The target is a DUF4188 domain-containing protein from a Candidatus Bathyarchaeota archaeon, and the binder is a nanobody.

Target sequence: MKVVFDGYWIWLLSEEKPSYRITGKYLFFSEDMDRLIRIATNEIENHGFHRAKVNLHLLEGQTEHVLCLYYMDDSRKHELAERNRQEYGVKYRYWKSDEATLKGQYSKEFLNKLTEFERKHFTSRKNHHVRPKSRRIER

Starting nanobody: QVQLQESGGGLVQAGGSLRLSCAASGNTFNINYRGWYRQAPGKEREFVAGIFRTTTFYADSVKGRFTISRDNAKNTVYLQMNSLKPEDTAVYYCAAYDSATNELYWGQGTQVTVSS

A model of the two together, with the target as the first chain:
Amino acid sequence: MKVVFDGYWIWLLSEEKPSYRITGKYLFFSEDMDRLIRIATNEIENHGFHRAKVNLHLLEGQTEHVLCLYYMDDSRKHELAERNRQEYGVKYRYWKSDEATLKGQYSKEFLNKLTEFERKHFTSRKNHHVRPKSRRIER
Amino acid sequence: QVQLQESGGGLVQAGGSLRLSCAASGNTFNINYRGWYRQAPGKEREFVAGIFRTTTFYADSVKGRFTISRDNAKNTVYLQMNSLKPEDTAVYYCAAYDSATNELYWGQGTQVTVSS
Repeated sequence: MKVVFDGYWIWLLSEEKPSYRITGKYLFFSEDMDRLIRIATNEIENHGFHRAKVNLHLLEGQTEHVLCLYYMDDSRKHELAERNRQEYGVKYRYWKSDEATLKGQYSKEFLNKLTEFERKHFTSRKNHHVRPKSRRIER
Repeated sequence: QVQLQESGGGLVQAGGSLRLSCAASGNTFNINYRGWYRQAPGKEREFVAGIFRTTTFYADSVKGRFTISRDNAKNTVYLQMNSLKPEDTAVYYCAAYDSATNELYWGQGTQVTVSS
């Protein structure tokens, strides 16, 4: 596993490259950032996920951190709901497509640490004229 | 500001052990991540081991051989390296993430050389 920092996010990455194209994410929420980190670690190490991030800072008025667990589609939404019910017990949102957000929010430092294949996955649909979005906790 | 100082590097035979230390000084109140990274000549710096609050992480190549730990009273993290291999030869850097400044701080590095 690799740990990489983008100034707003801690990234948890498997060393094995995903064989699939990332198009979105599953969301978990908790005030307990450690719990979200443990969830991400377990899903990557034991359940065939490859890429996750957790926000390092809460914006004013927010009380929950977010785990973004990246995948190719929503086919695992019920599996994750069941594991959340049995093991994690945090707030869970089934699926959120995120291609535009992924393309617009990654720092140059983070992208430079990815393999060429991974870099293409996170940047392949970037709009050349899209301005960076404000950095917010995803809900 | 946070300053990091590594120690404990050196020359060791394959199969041997070393313990690296990384002492942190300065304003460490908001440090919520401590990690070890390494860089071999001609290669990119790679993740080795880390602690985020209570959760530990290991690179696949070191899992089961290396152990990260910390002593909060000394503001020090350790890397216990067992069953060392020649491919573990690198400069080892410690890192700390400060959540107040959003900066990742680095030590100067310590050389680890594993001979055949």

Residues are numbered sequentially along each chain, not by an antibody scheme. The target site has a hydrophobic surface formed by strand residues Val3, Phe5, Ile10 and Leu12, helix residues Met33 and Ile37, and loop residue Leu56. Its polar partners include Asp34, Glu45, His57 and exposed backbone groups.

All structures and effects on binding described here are computed estimates, not measurements. Each variant is compared with the baseline, the best design up to that point.

## Variant 1: Tyr33Ser + Tyr97Phe

Binder Tyr33 in CDR1 rests on target Phe5. Tyr97 in CDR3 touches target Phe5 and Leu56 and hydrogen-bonds to the Gly7 backbone. With both replaced, the modelled interface deteriorates sharply, and no reliable binding arrangement emerges. Losing the first ring, the second hydroxyl or both could be responsible.

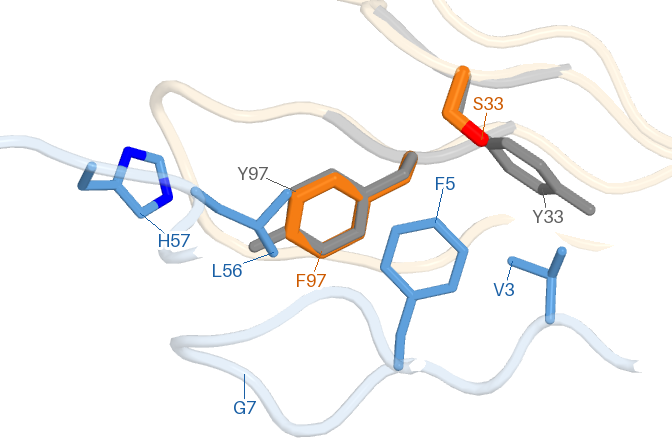
Tyr33Ser + Tyr97Phe is overlaid on the baseline pose near target Phe5, Gly7 and Leu56, with old side chains gray, new ones orange and target residues blue. The close-ups each come from a single predicted structure, whose polar contacts are dashed; the discussion ignores those that don't recur across predictions.

## Variant 2: Phe57Tyr + Tyr58Asn

In CDR2, Phe57 contacts target Met1, Val3, Leu12 and Ile37, while binder Tyr58 pairs its backbone with that of Met1. Predicted binding is greatly reduced, and the nanobody cannot be placed with confidence. A hydroxyl may be costly among these nonpolar groups, or asparagine may support the local backbone poorly.

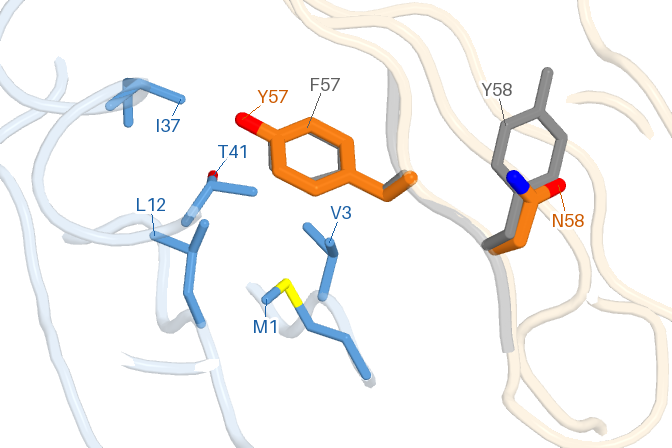
Phe57Tyr + Tyr58Asn is shown with target Met1, Val3, Leu12 and Ile37.

## Variant 3: Tyr33Phe + Phe52Val

Tyr33 touches target Phe5, and Phe52 in CDR2 spans target Ile10, Met33, Ile37 and Leu56. The modelled interface improves, and this variant becomes the baseline.

Phe33 reaches target Val3 as well as Phe5, Val52 keeps only target Ile37, and binder Asn32 gains contact with target Leu56. A ring without a hydroxyl plausibly suits this nonpolar patch, and the smaller valine may let its neighbours settle, although the two effects cannot be separated.

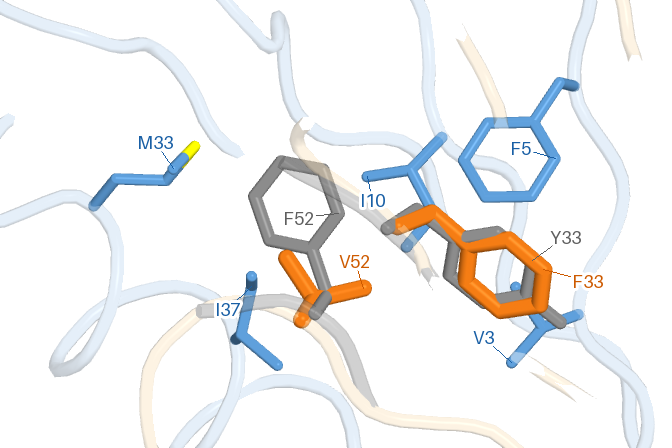
Tyr33Phe + Phe52Val is shown near target Val3, Phe5 and Ile37, with the old binder overlaid on the new pose.

## Variant 4: Phe33Met + Arg53Val

Phe33 lies against target Val3 and Phe5. Arg53 in CDR2 touches target Met33 and forms a salt bridge with Asp34. The pair is expected to reduce affinity substantially. The new methionine misses Val3, and valine keeps the packing but cannot form the salt bridge. Either loss may outweigh new contacts elsewhere in CDR2.

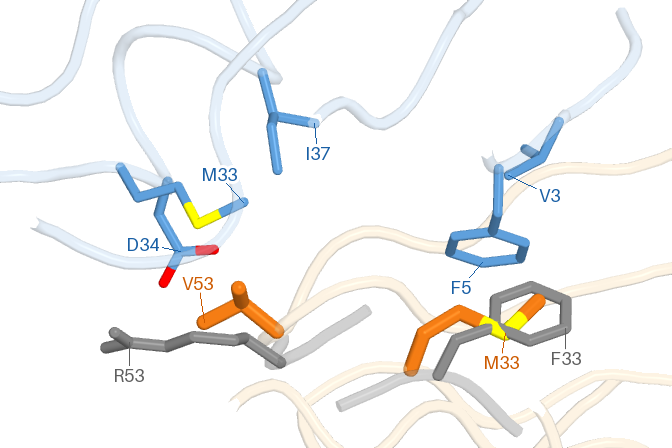
Phe33Met + Arg53Val appears beside target Val3, Phe5, Met33 and Asp34.

## Variant 5: Phe33Asp + Tyr97Lys

Charged side chains replace two rings that together cover target Val3, Phe5 and Leu56. Predicted binding is severely reduced, with no dependable placement of the nanobody. Burying charges against this hydrophobic surface probably strips them of water without compensation.

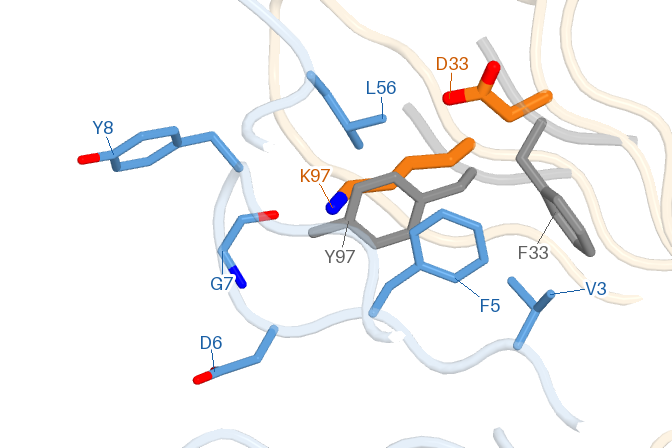
Phe33Asp + Tyr97Lys is overlaid on the baseline pose near target Val3, Phe5, Gly7 and Leu56.

## Variant 6: Phe57Leu + Tyr58Phe

Phe57 sits among target Met1, Val3, Leu12 and Ile37, and binder Tyr58 bonds to the Met1 backbone. Predicted binding is improved, so both substitutions are carried forward.

The nanobody shifts, placing Leu57 against target Met1 and Thr41. Phe58 retains the backbone bond, which needs no hydroxyl. The backbone of binder Thr54 gains a hydrogen bond to target Asp34, while binder Asn102 leaves target Gly7. The smaller leucine may allow CDR2 to sit better against the helix.

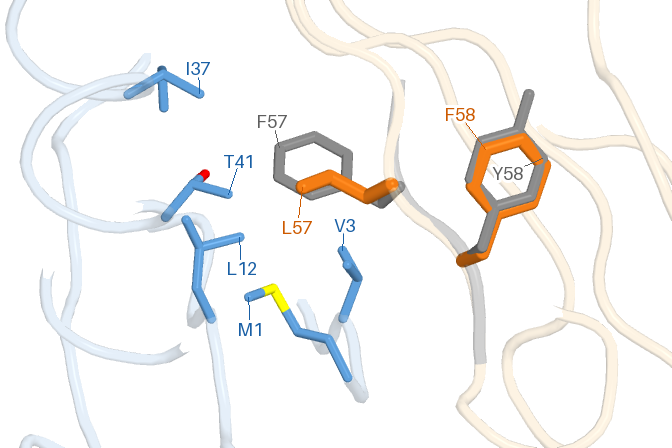
Phe57Leu + Tyr58Phe is shown with target Met1, Ile37 and Thr41.

## Variant 7: Thr54Arg + Ala100Val

Thr54 hydrogen-bonds to target Asp34 through both backbone and side chain, while Ala100 in CDR3 only grazes target His57. These substitutions are expected to enhance affinity and join the baseline.

Arg54 keeps the backbone bond and packing with Asp34 but shows no salt bridge, and Val100 remains peripheral. In the shifted complex, binder Ser99 lies against target Tyr8 and Leu56 and bonds to His57 through its side chain instead of its backbone. Binder Leu57 leaves target Thr41 and now rests on Ile37. The gain may reflect this repositioning, since the substituted residues' own contacts do not explain it.

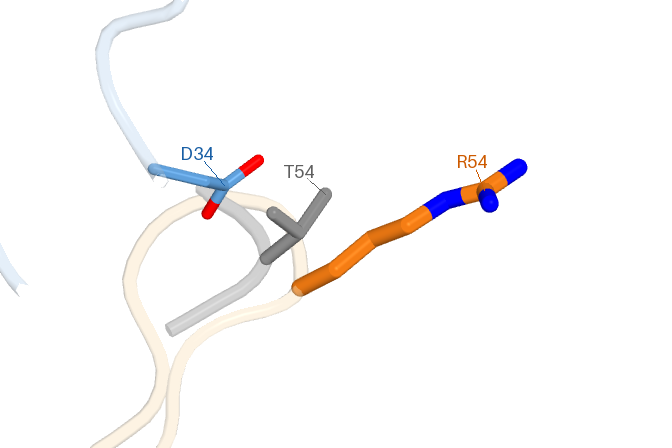
Thr54Arg is shown beside target Asp34, with the old binder overlaid on the new pose.

## Variant 8: Asn32Met + Thr55Tyr

Asn32 in CDR1 touches target Leu56. Thr55 in CDR2 contacts target Ile37 and bonds to Asp34 through backbone and side chain. The modelled interface deteriorates markedly, leaving no trustworthy pose. Tyrosine may be too long to reproduce threonine's close fit, though the methionine could also contribute.

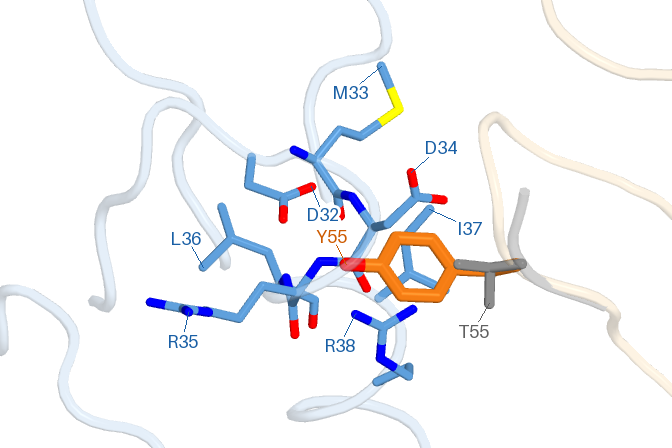
Thr55Tyr is overlaid on the baseline pose near target Asp34, Ile37 and Arg38.

## Variant 9: Phe33Ile + Tyr105Val

Phe33 covers target Val3 and Phe5, whereas Tyr105 in CDR3 makes no consistent contact. Predicted binding is greatly reduced. Ile33 touches target Phe5 and Leu56 but not Val3, and the nanobody moves, pulling its Asn32 and Ser99 off Leu56. A branched chain may be a poor replacement for the flat ring. Val105 also lacks a lasting contact but could act indirectly.

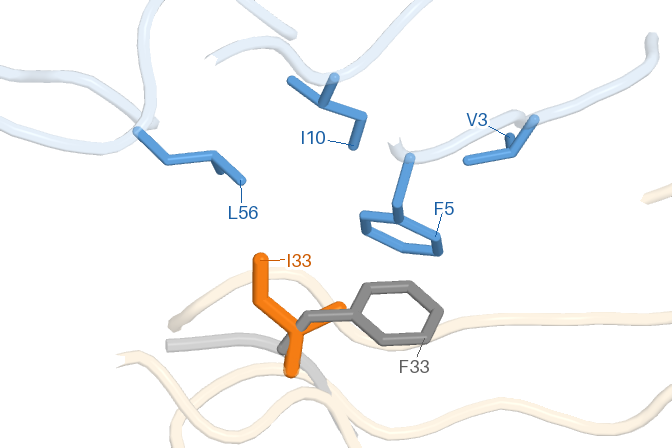
Phe33Ile appears with target Val3, Phe5, Ile10 and Leu56.

## Variant 10: Phe33Leu + Ala59Gly

The ring on target Val3 and Phe5 is exchanged along with CDR2 Ala59, which brushes target Met1 and Glu15. A large reduction in affinity is expected. Leu33 reaches only Phe5, the pose changes, and binder Ser99 loses target Tyr8. Leucine may cover the patch incompletely, while glycine, still marginal to the interface, may loosen the backbone.

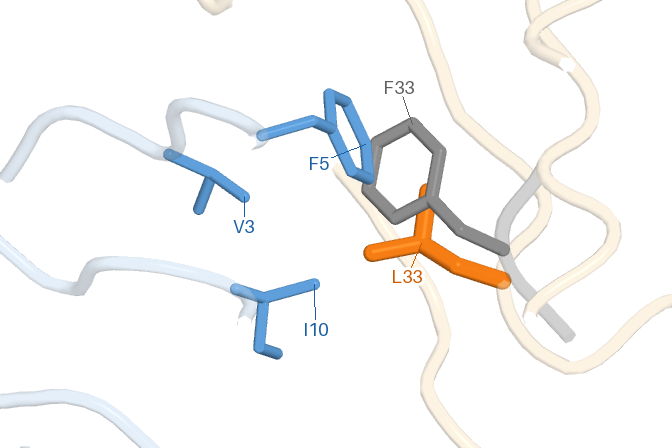
Phe33Leu is shown with target Val3, Phe5 and Ile10.

## Variant 11: Leu57His + Tyr97Phe

Leu57 rests on target Ile37, and Tyr97 combines packing on target Phe5 and Leu56 with its bond to Gly7. The modelled interface deteriorates strongly. The new histidine meets target Met1, Val3, Leu12 and Thr41, while Phe97 keeps only Phe5. As the nanobody shifts, its Thr55 loses its bonds to target Asp34. These lost hydrogen bonds may matter more than a salt bridge regained by binder Arg53.

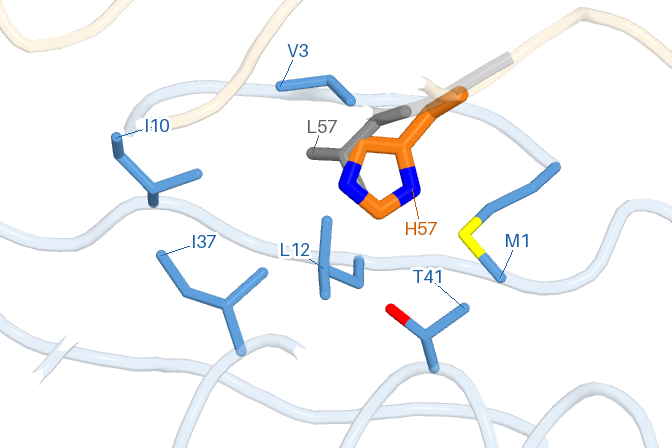
Leu57His appears among target Met1, Val3, Leu12, Ile37 and Thr41.

## Variant 12: Leu57Phe + Tyr97Phe

Here the leucine on target Ile37 reverts to phenylalanine, and Tyr97 again gives up the hydroxyl that bonds to target Gly7. Predicted binding is much reduced. Phe57 recovers its original contacts and Phe97 keeps target Phe5 and Leu56, but the Gly7 bond is gone, and binder Ser99 loses its hold on target Tyr8 and His57. Broader packing apparently cannot compensate for weaker CDR3 anchoring.

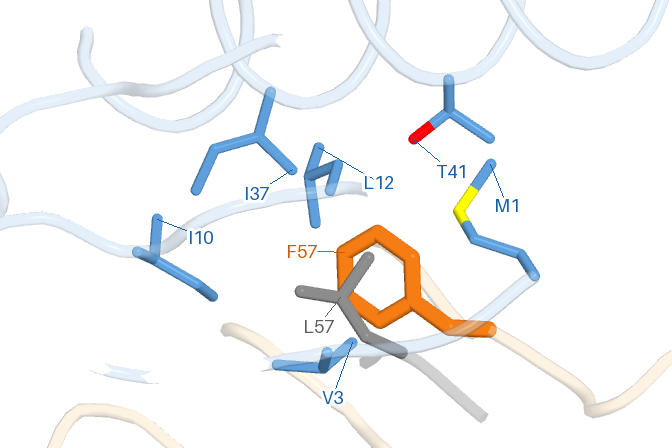
Leu57Phe is shown with target Met1, Val3, Leu12 and Ile37.

## Variant 13: Phe33Met + Leu57Ile

Phe33 contacts target Val3 and Phe5, and Leu57 contacts target Ile37. The changes are expected to reduce affinity sharply. Ile57 adds target Met1 and Val3, but the new methionine touches only Phe5, and binder Ser99 loses the same interactions as in variant 12. The parallel with variant 4 suggests that the missing ring matters.

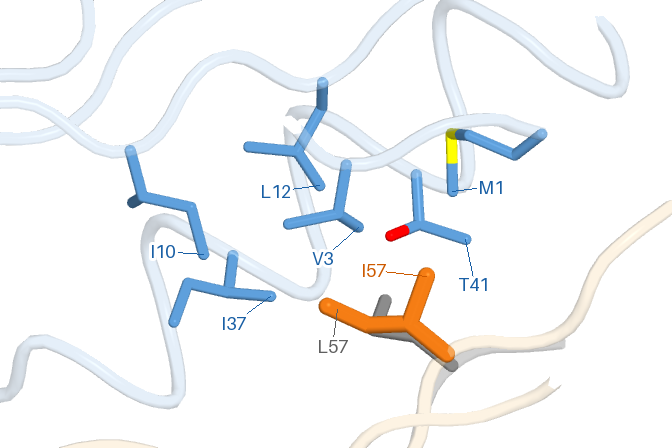
Leu57Ile appears beside target Met1, Val3 and Ile37.

## Variant 14: Arg54His + Ser99His

Arg54 lies against target Asp34 and bonds to it through the backbone. Ser99 engages target Tyr8, Leu56 and His57. Predicted binding is essentially unchanged, and the baseline is retained. His54 adds a side-chain bond to Asp34. His99 keeps Leu56 and the His57 bond, while binder Asn102 takes over the Tyr8 contact in a shifted pose. The exchanges appear to balance.

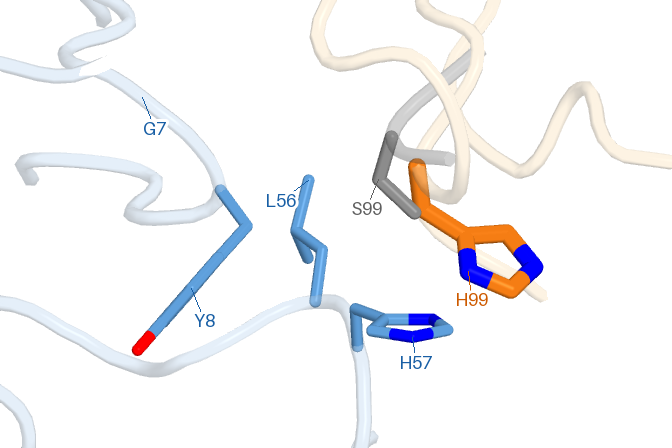
Ser99His is shown with target Tyr8, Leu56 and His57.

## Variant 15: Phe33Val + Leu57Trp

This pair shrinks the side chain on target Val3 and Phe5 and enlarges the one on target Ile37. The modelled interface deteriorates considerably. Val33 touches target Phe5, Ile10 and Leu56, and Trp57 spreads over target Met1, Val3, Ile10 and Ile37. However, binder Arg54 and Thr55 lose their backbone bonds to target Asp34. The bulky indole may displace CDR2, compounding the loss of the Phe33 ring.

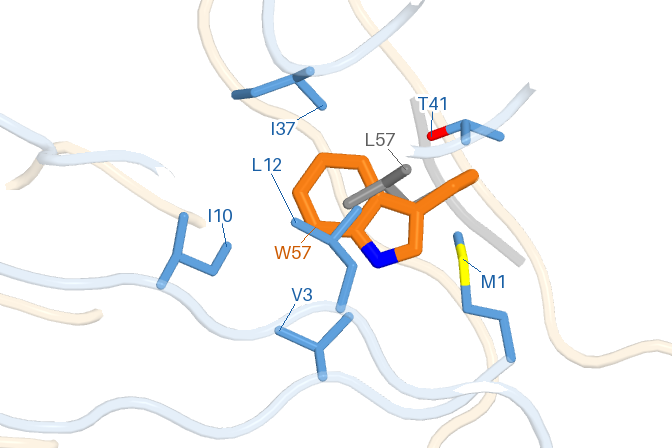
Leu57Trp appears among target Met1, Val3, Ile10 and Ile37.

## The resulting design

The best design is variant 7, which carries Tyr33Phe + Phe52Val + Thr54Arg + Phe57Leu + Tyr58Phe + Ala100Val. Its interface is modelled with confidence, and predicted binding is greatly improved over the start.

Final nanobody: QVQLQESGGGLVQAGGSLRLSCAASGNTFNINFRGWYRQAPGKEREFVAGIVRRTTLFADSVKGRFTISRDNAKNTVYLQMNSLKPEDTAVYYCAAYDSVTNELYWGQGTQVTVSS

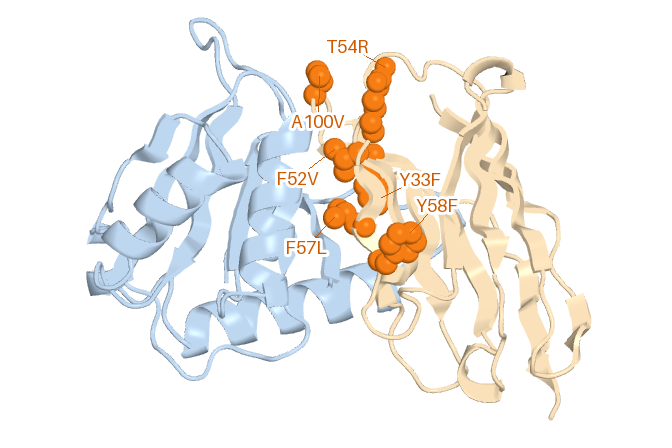
The final complex shows the target in pale blue, the binder in pale orange and the substituted side chains as orange spheres.

The predictions favor two aromatic residues around target Phe5: phenylalanine at binder position 33, which also reaches target Val3, and tyrosine at 97, whose hydroxyl bonds to target Gly7. Against target Ile37 they favor modest hydrophobic side chains, valine at 52 and leucine at 57, with Thr55 and the backbone of position 54 bonding to target Asp34. Binder positions 54 and 99 tolerate histidine together. Unchanged framework residues complete the interface, including Tyr37 and Phe47 at target Val3, Asp60 at target Met1, and Lys63 at target Glu45.

The predictions disfavor variants with aliphatic, small polar or charged residues at 33, loss of Tyr97, or added bulk at 55 or 57, even when more target residues are touched. Because substitutions come in pairs throughout, each of these preferences is an inference and not an isolated effect.